User: Here are the two sequences.

Target, a DUF4440 domain-containing protein: MKRLFLILAALSYSTIGDAQTKSDEDAVRALPRAFCEAWAKHDGHQLATIMAEDVDFVTVGGAWFHGRADFEKYHTRLLSGRFRDSTNTPLETIVRFLRPDEAVVHWSWTIERDKNPDGSPRPKRFGIMTMLAKKQNDIWLVAVAQNTNAGPGAPEADDIKLPIRLPKATPKP

Starting design, a 67-residue minibinder: MTEEQVIEVYREGKEDGVDDLQAAKYALRALAKSEGKSPSDEELKANAIEDLKSILKDSVAAVFAKL

Co-folded model of the target and the binder:
Amino acid sequence: MKRLFLILAALSYSTIGDAQTKSDEDAVRALPRAFCEAWAKHDGHQLATIMAEDVDFVTVGGAWFHGRADFEKYHTRLLSGRFRDSTNTPLETIVRFLRPDEAVVHWSWTIERDKNPDGSPRPKRFGIMTMLAKKQNDIWLVAVAQNTNAGPGAPEADDIKLPIRLPKATPKP
Amino acid sequence: MTEEQVIEVYREGKEDGVDDLQAAKYALRALAKSEGKSPSDEELKANAIEDLKSILKDSVAAVFAKL
Repeated sequence: MKRLFLILAALSYSTIGDAQTKSDEDAVRALPRAFCEAWAKHDGHQLATIMAEDVDFVTVGGAWFHGRADFEKYHTRLLSGRFRDSTNTPLETIVRFLRPDEAVVHWSWTIERDKNPDGSPRPKRFGIMTMLAKKQNDIWLVAVAQNTNAGPGAPEADDIKLPIRLPKATPKP
Repeated sequence: MTEEQVIEVYREGKEDGVDDLQAAKYALRALAKSEGKSPSDEELKANAIEDLKSILKDSVAAVFAKL
């Protein structure tokens, strides 16, 4: 009787664990899509809903916003101003679970039709955002994000591919 | 353009990570465009920070608290 109970408990834990892991991957992969959906609506409040209350968000320009409220204020101003005609499109997403409740999300993006502060147009551009996502109360939120613009030698936006498992560059000493 | 709008353009440049000179140039180009002008980069570069400070004289304390 004791051996039979152990077998049933093990099967139950395996089934629960597999379902929870798949649900977590789906939720984390949804974060870049939710980011870009809110951007397309130019809705800074909706954009802020995926951020942790104490988020640290670093923009491509090195501006550091601490807290969901300051993140929302900045992006609301941006998306209603010089970015009001812009789109942000997710391209590729790589998820790495560091712990059951912590994931790193690397995702590439392209932005079109944004403007410089003086109103001059910007060309279509691309970059990579890295998010640290944390699960709190069964909800995955962005706890840390850092964004990077591609440099002048970067590939065209249509050719952006995240390096996955097979790095192309030789490490420097 | 109001002084507040000019200050906002400068601040947006700083948030984009440009230096003080480039942020001042953004602000002065926006102001010049609102007046139907197109100053050269060299004209802006030589005087941009001093010109911006002169324009913002009435709001200096509030501006410097945010810059």

Where do they meet?

Model: The site takes in the target's helical residues Y74 and R77, strand residues T59 and A63, and loop residues G61, R82, N116, P117, D118 and R122. All structures and outcomes here are computed, and none is an experimental measurement.

The binder's first helix presents acidic side chains to the target's arginines. E8 and E15 form salt bridges with R77, E12 with R82, and D16 with R82 and R122. E15 also rests against the target's Y74, and V9 and E12 against its P117. From the binder's second helix, Y26 lies along the target's N116, P117 and D118, while R29 and A30 touch D118, R29 through a salt bridge.

Each variant is compared with its parent, the best design up to that point.

User: What does R29->Y do in the binder?

Model: It is predicted to diminish binding. In the parent, R29 lies against the target's D118 and pairs with its negative charge. Tyrosine is neutral and cannot form that salt bridge, which may be the cause, though the variant has no reliable pose to check.

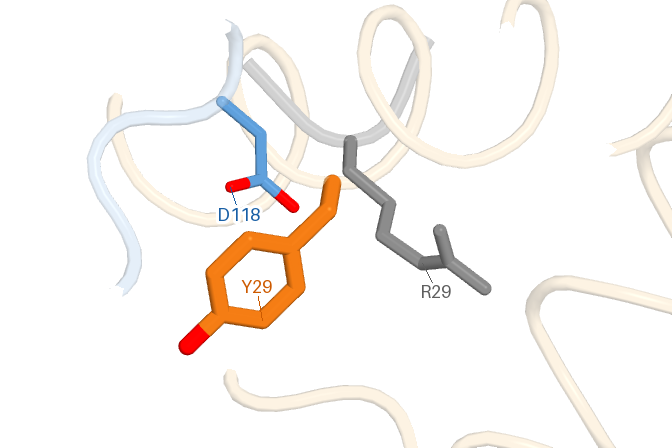
R29->Y beside the target's D118, with the old side chain gray, the new one orange and target residues blue. In every panel, a dashed line is a polar contact in that particular model; the description keeps to bonds found in a majority of the models.

User: How about E8->F, E15->D, D16->A and A30->F together?

Model: The modelled interface deteriorates sharply, and the binder's placement becomes uncertain. The variant removes the charges that E8 and D16 offer the target's arginines, shortens E15's reach toward Y74 and R77, and puts a large ring where A30 meets D118. Any of these could contribute.

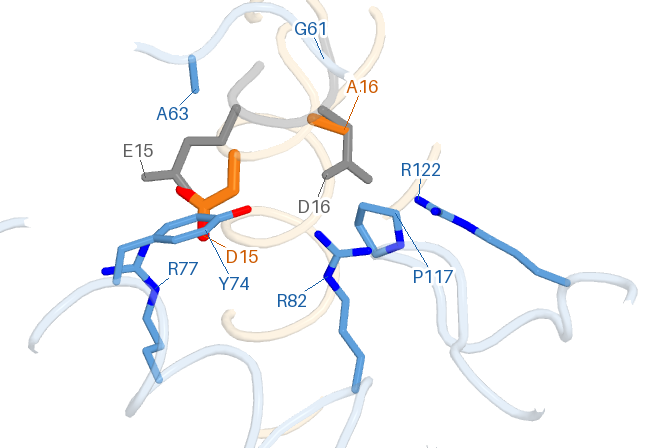
E15->D and D16->A, with the variant laid onto the parent's pose, near target residues including Y74, R77, R82 and R122.

User: And A30->N by itself?

Model: This is expected to be a much weaker binder. A30's methyl group sits against the target's D118. Asparagine is larger, more polar and less favorable in a helix, so crowding or a less stable helix is plausible, but no dependable pose emerges to distinguish them.

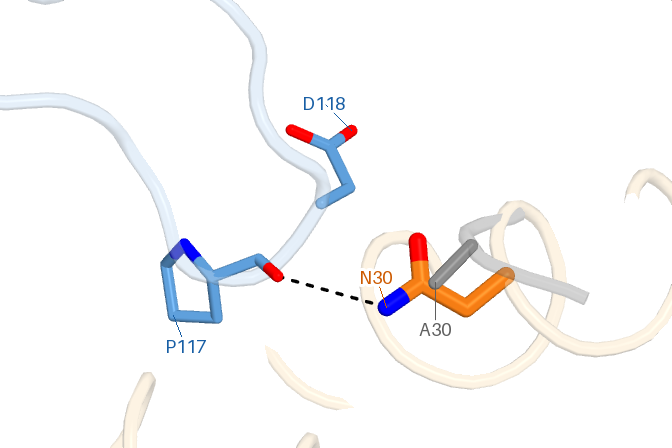
A30->N with the target's P117 and D118.

User: What happens with G17->Q?

Model: The variant is predicted to bind far worse, with no well-defined pose. G17 lies in a binder loop and only grazes the target's G61, so lost contacts explain little. Glycine may permit a backbone turn, or a close approach, that glutamine cannot.

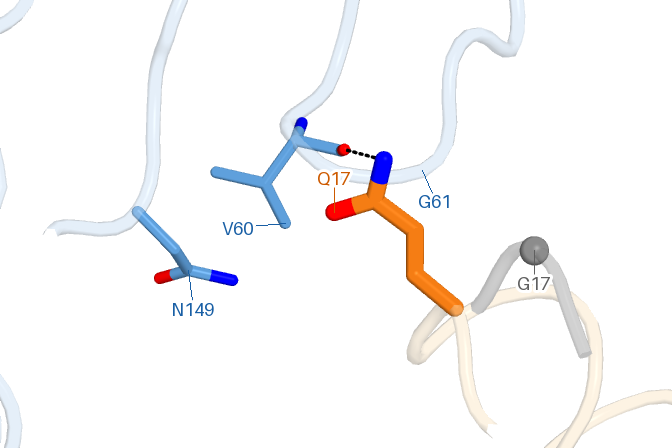
G17->Q near the target's V60, G61 and N149.

User: What about V9->F, R11->A and E12->Q?

Model: Together they are predicted to diminish binding greatly. In the parent, V9 and E12 lie against the target's P117, E12 pairs with R82, and R11 has no lasting contact with the target. Added bulk at position 9 and lost charge at 12 are both suspects, but the pose is unreliable and the effects cannot be separated.

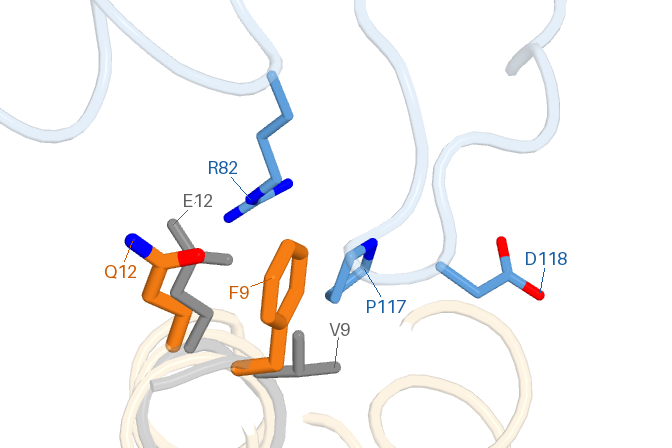
E12->Q and V9->F with the target's R82, P117 and D118.

User: And E8->A, E12->L and E15->Q?

Model: The modelled interface deteriorates severely, leaving no trustworthy pose. These substitutions neutralize the glutamates that pair with the target's R77 and R82. That suggests the acidic face matters as a whole, without showing which position matters most.

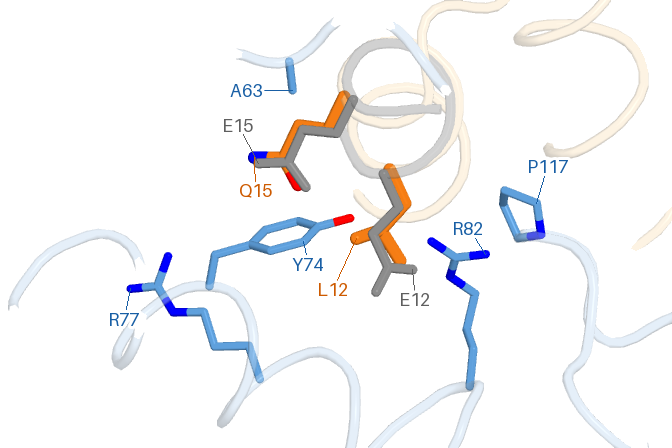
E15->Q and E12->L among the target's A63, Y74, R77, R82 and P117.

User: What does E12->Q do alone?

Model: It is predicted to bind worse. Glutamine still rests on the target's P117, but a hydrogen bond replaces the salt bridge to R82. The binder's D16 also loses its salt bridge to R122. Since the side chain keeps nearly the same shape, the charge is probably what counts.

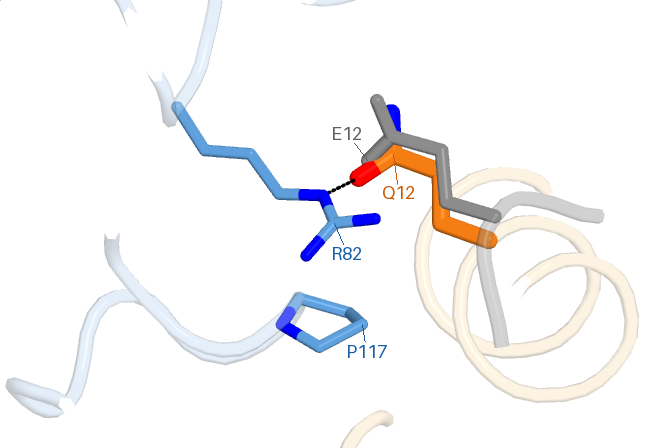
E12->Q beside the target's R82 and P117.

User: How do E8->D, E15->D, Y26->F and A30->L fare?

Model: A far weaker binder is expected. The aspartates keep their charge but have less reach toward the target's R77. Phenylalanine lacks the hydroxyl of Y26, which lies along N116 to D118, and leucine adds bulk beside D118. These are only candidate explanations, because the substitutions come together and the binder finds no convincing placement.

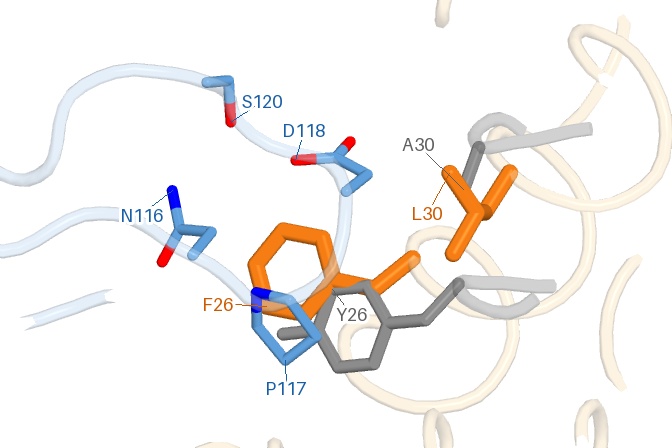
Y26->F and A30->L with the target's N116, P117, D118 and S120.

User: What about A62->D?

Model: It is predicted to boost binding, and this variant becomes the parent. Position 62 is in the binder's fourth helix, where neither alanine nor aspartate makes steady contact with the target. Extra negative charge might suit an arginine-rich site from a distance, but the contacts do not explain the gain.

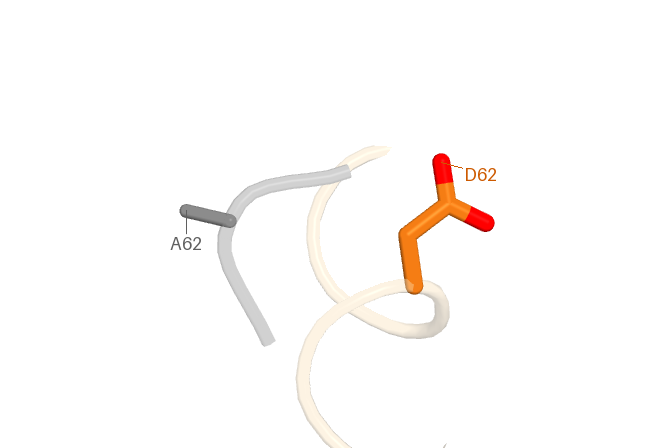
A62->D, with the old binder laid onto the new pose and no target residue close enough to draw.

User: And I49->M?

Model: Predicted binding is essentially unchanged, so the parent stays. This third-helix position exchanges one hydrophobic side chain for another, and neither engages the target. The binder's A30 loses its contact with the target's D118, at no evident net cost.

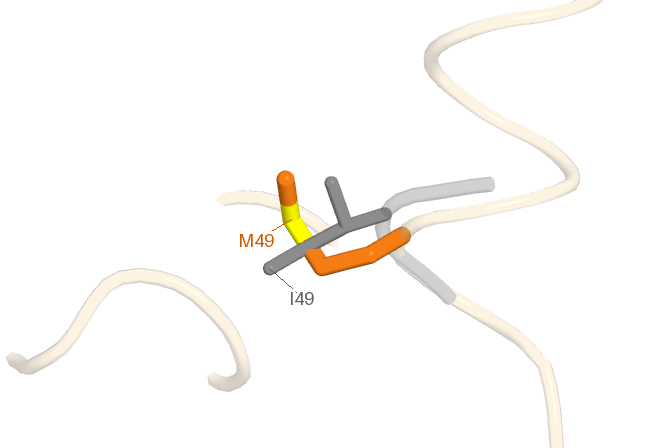
I49->M, with no target residue near enough to show.

User: What comes of E3->K, L28->I and E42->P?

Model: The modelled interface improves, and all three join A62->D in the new parent. They lie in the binder's first, second and third helices respectively, without persistent target contacts before or after. They may act through the binder's own fold, since proline, for instance, can suit the start of a helix. The contacts give no explanation, and no one substitution can take the credit.

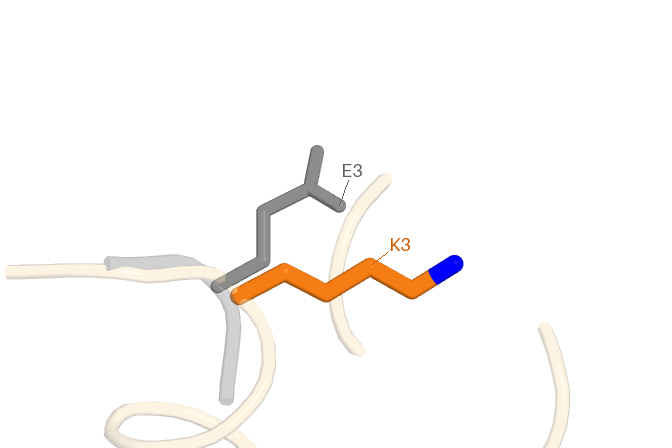
E3->K, with no target residue within drawing range.

User: How does D16->Q turn out?

Model: This variant is expected to be a weaker binder. D16 forms salt bridges with the target's R82 and R122. Glutamine instead hydrogen-bonds to R82 and N116 and leans on R122, while the binder's E12 loses its salt bridge to R82. As at position 12, a neutral amide seems a poor substitute for an acid, and the disturbance reaches a neighbor.

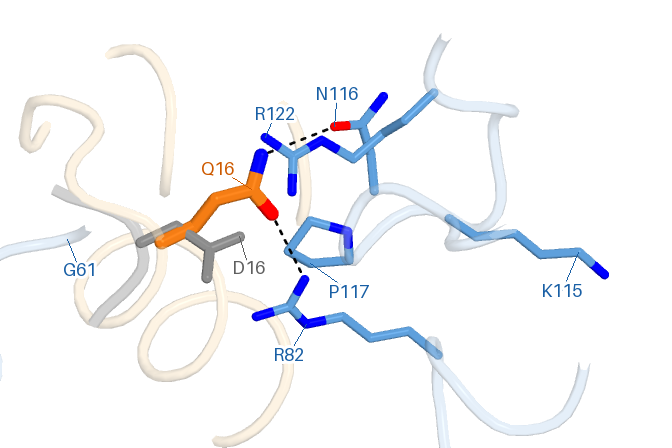
D16->Q among target residues including R82, N116 and R122.

User: What about E8->D, V9->I, E12->K and E15->Q?

Model: The combination is predicted to bind much worse, and its pose is uncertain. It shortens the acid that pairs with the target's R77, enlarges the side chain on P117, and neutralizes E15, which in this parent rests on Y74. It also puts a positive charge where E12 pairs with R82. Repulsion there is plausible, though this variant does not isolate it.

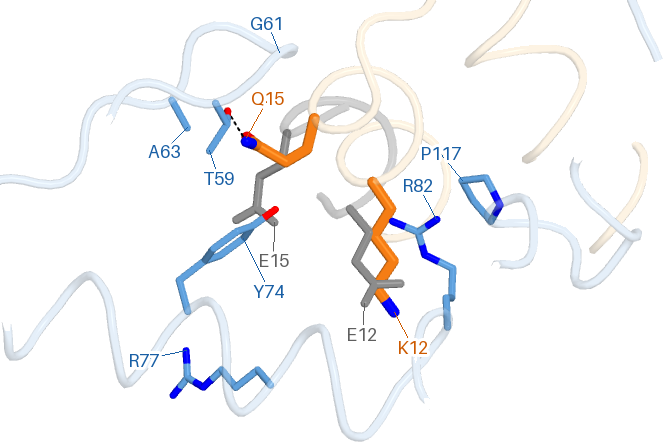
E15->Q and E12->K near target residues including Y74, R77, R82 and P117.

User: And S40->D, A48->V, I49->M and D51->L?

Model: These are predicted to boost binding, and all four are carried into the new parent. Position 40 is in a binder loop and the others are in its third helix, and none holds a contact with the target in either design. I49->M alone made little difference in an earlier parent, so the gain may come from the others or from the combination. Changed packing within the binder is possible, but the interface contacts do not reveal a cause.

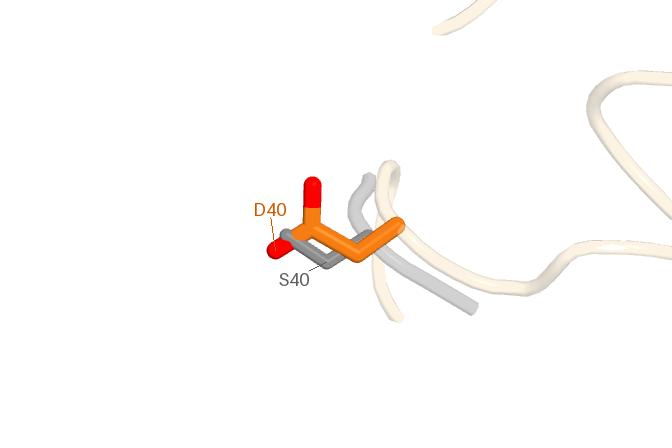
S40->D, with no target residue close enough to appear.

User: What do E8->K, V9->I and E12->Q do?

Model: The modelled interface deteriorates greatly. E8's salt bridge to the target's R77 disappears, and the lysine finds no steady partner. In this parent E12 pairs with both R77 and R82, whereas glutamine keeps only the contact with P117. Isoleucine at position 9 still rests on P117.

Elsewhere, the binder's E15 leaves Y74, D16 loses its salt bridge to R122, and R29 loses its salt bridge to D118. The altered charges probably loosen the wider network, consistent with E12->Q alone, although a contribution from V9->I cannot be excluded.

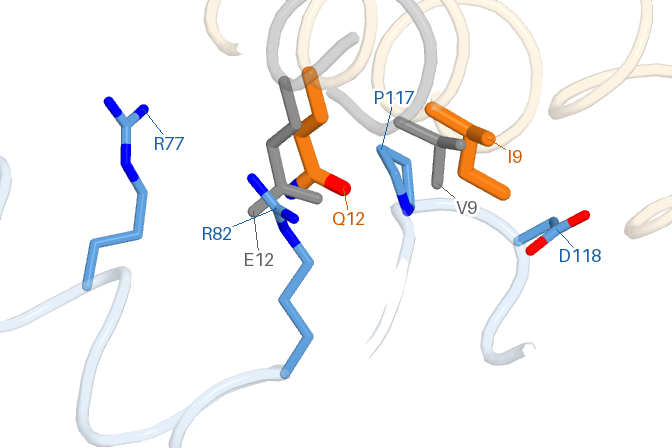
E12->Q and V9->I with the target's R77, R82, P117 and D118.

User: And Y26->N?

Model: It is expected to be a much weaker binder, so the parent is kept. Y26 here hydrogen-bonds to the target's N116 and spreads its ring along N116, P117 and D118. Asparagine can form hydrogen bonds but lacks that reach and broad surface, a likely reason that the variant has no reliable pose.

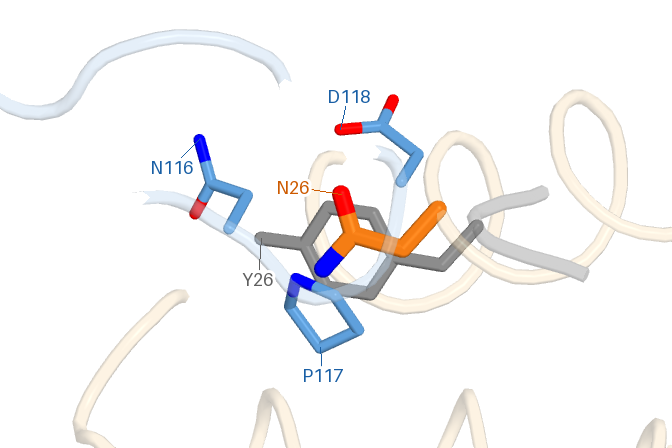
Y26->N beside the target's N116, P117 and D118.

User: Which design is best overall, and what does this target want?

Model: The best design is: MTKEQVIEVYREGKEDGVDDLQAAKYAIRALAKSEGKSPDDPELKANVMELLKSILKDSVADVFAKL

It carries E3->K, L28->I, S40->D, E42->P, A48->V, I49->M, D51->L and A62->D. It is predicted to bind far better than the start, with a confidently modelled interface, yet none of these substitutions makes steady contact with the target.

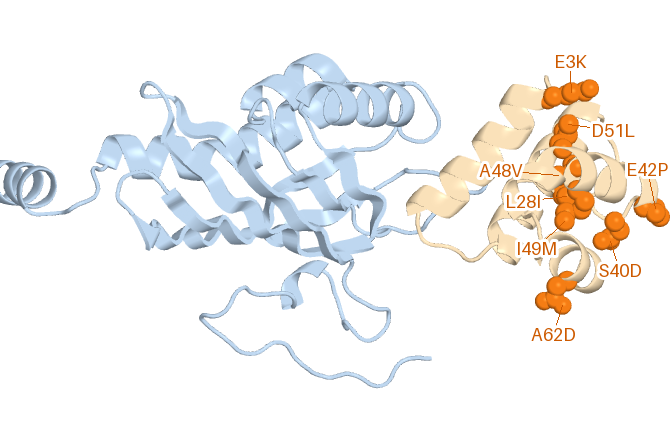
The whole final complex, with the target pale blue, the binder pale orange and side chains that differ from the start as orange spheres.

The predictions favor keeping the original binding face and exploring changes elsewhere in the binder. Its first helix should stay acidic, with E8 and E15 facing the target's R77, E12 facing R77 and R82, and D16 facing R82 and R122. V9 and E12 cover the target's P117, and E15 lies against Y74. Single substitutions support the need for charge at binder positions 12 and 16, while the evidence for 8, 9 and 15 comes only from combinations.

Against the target's N116 to D118 loop, the predictions favor the large aromatic Y26, the positive R29 and the small A30, with glycine kept at binder position 17. They argue against neutralizing or reversing the acidic face, shrinking Y26, removing the charge of R29, or adding bulk at positions 17 and 30.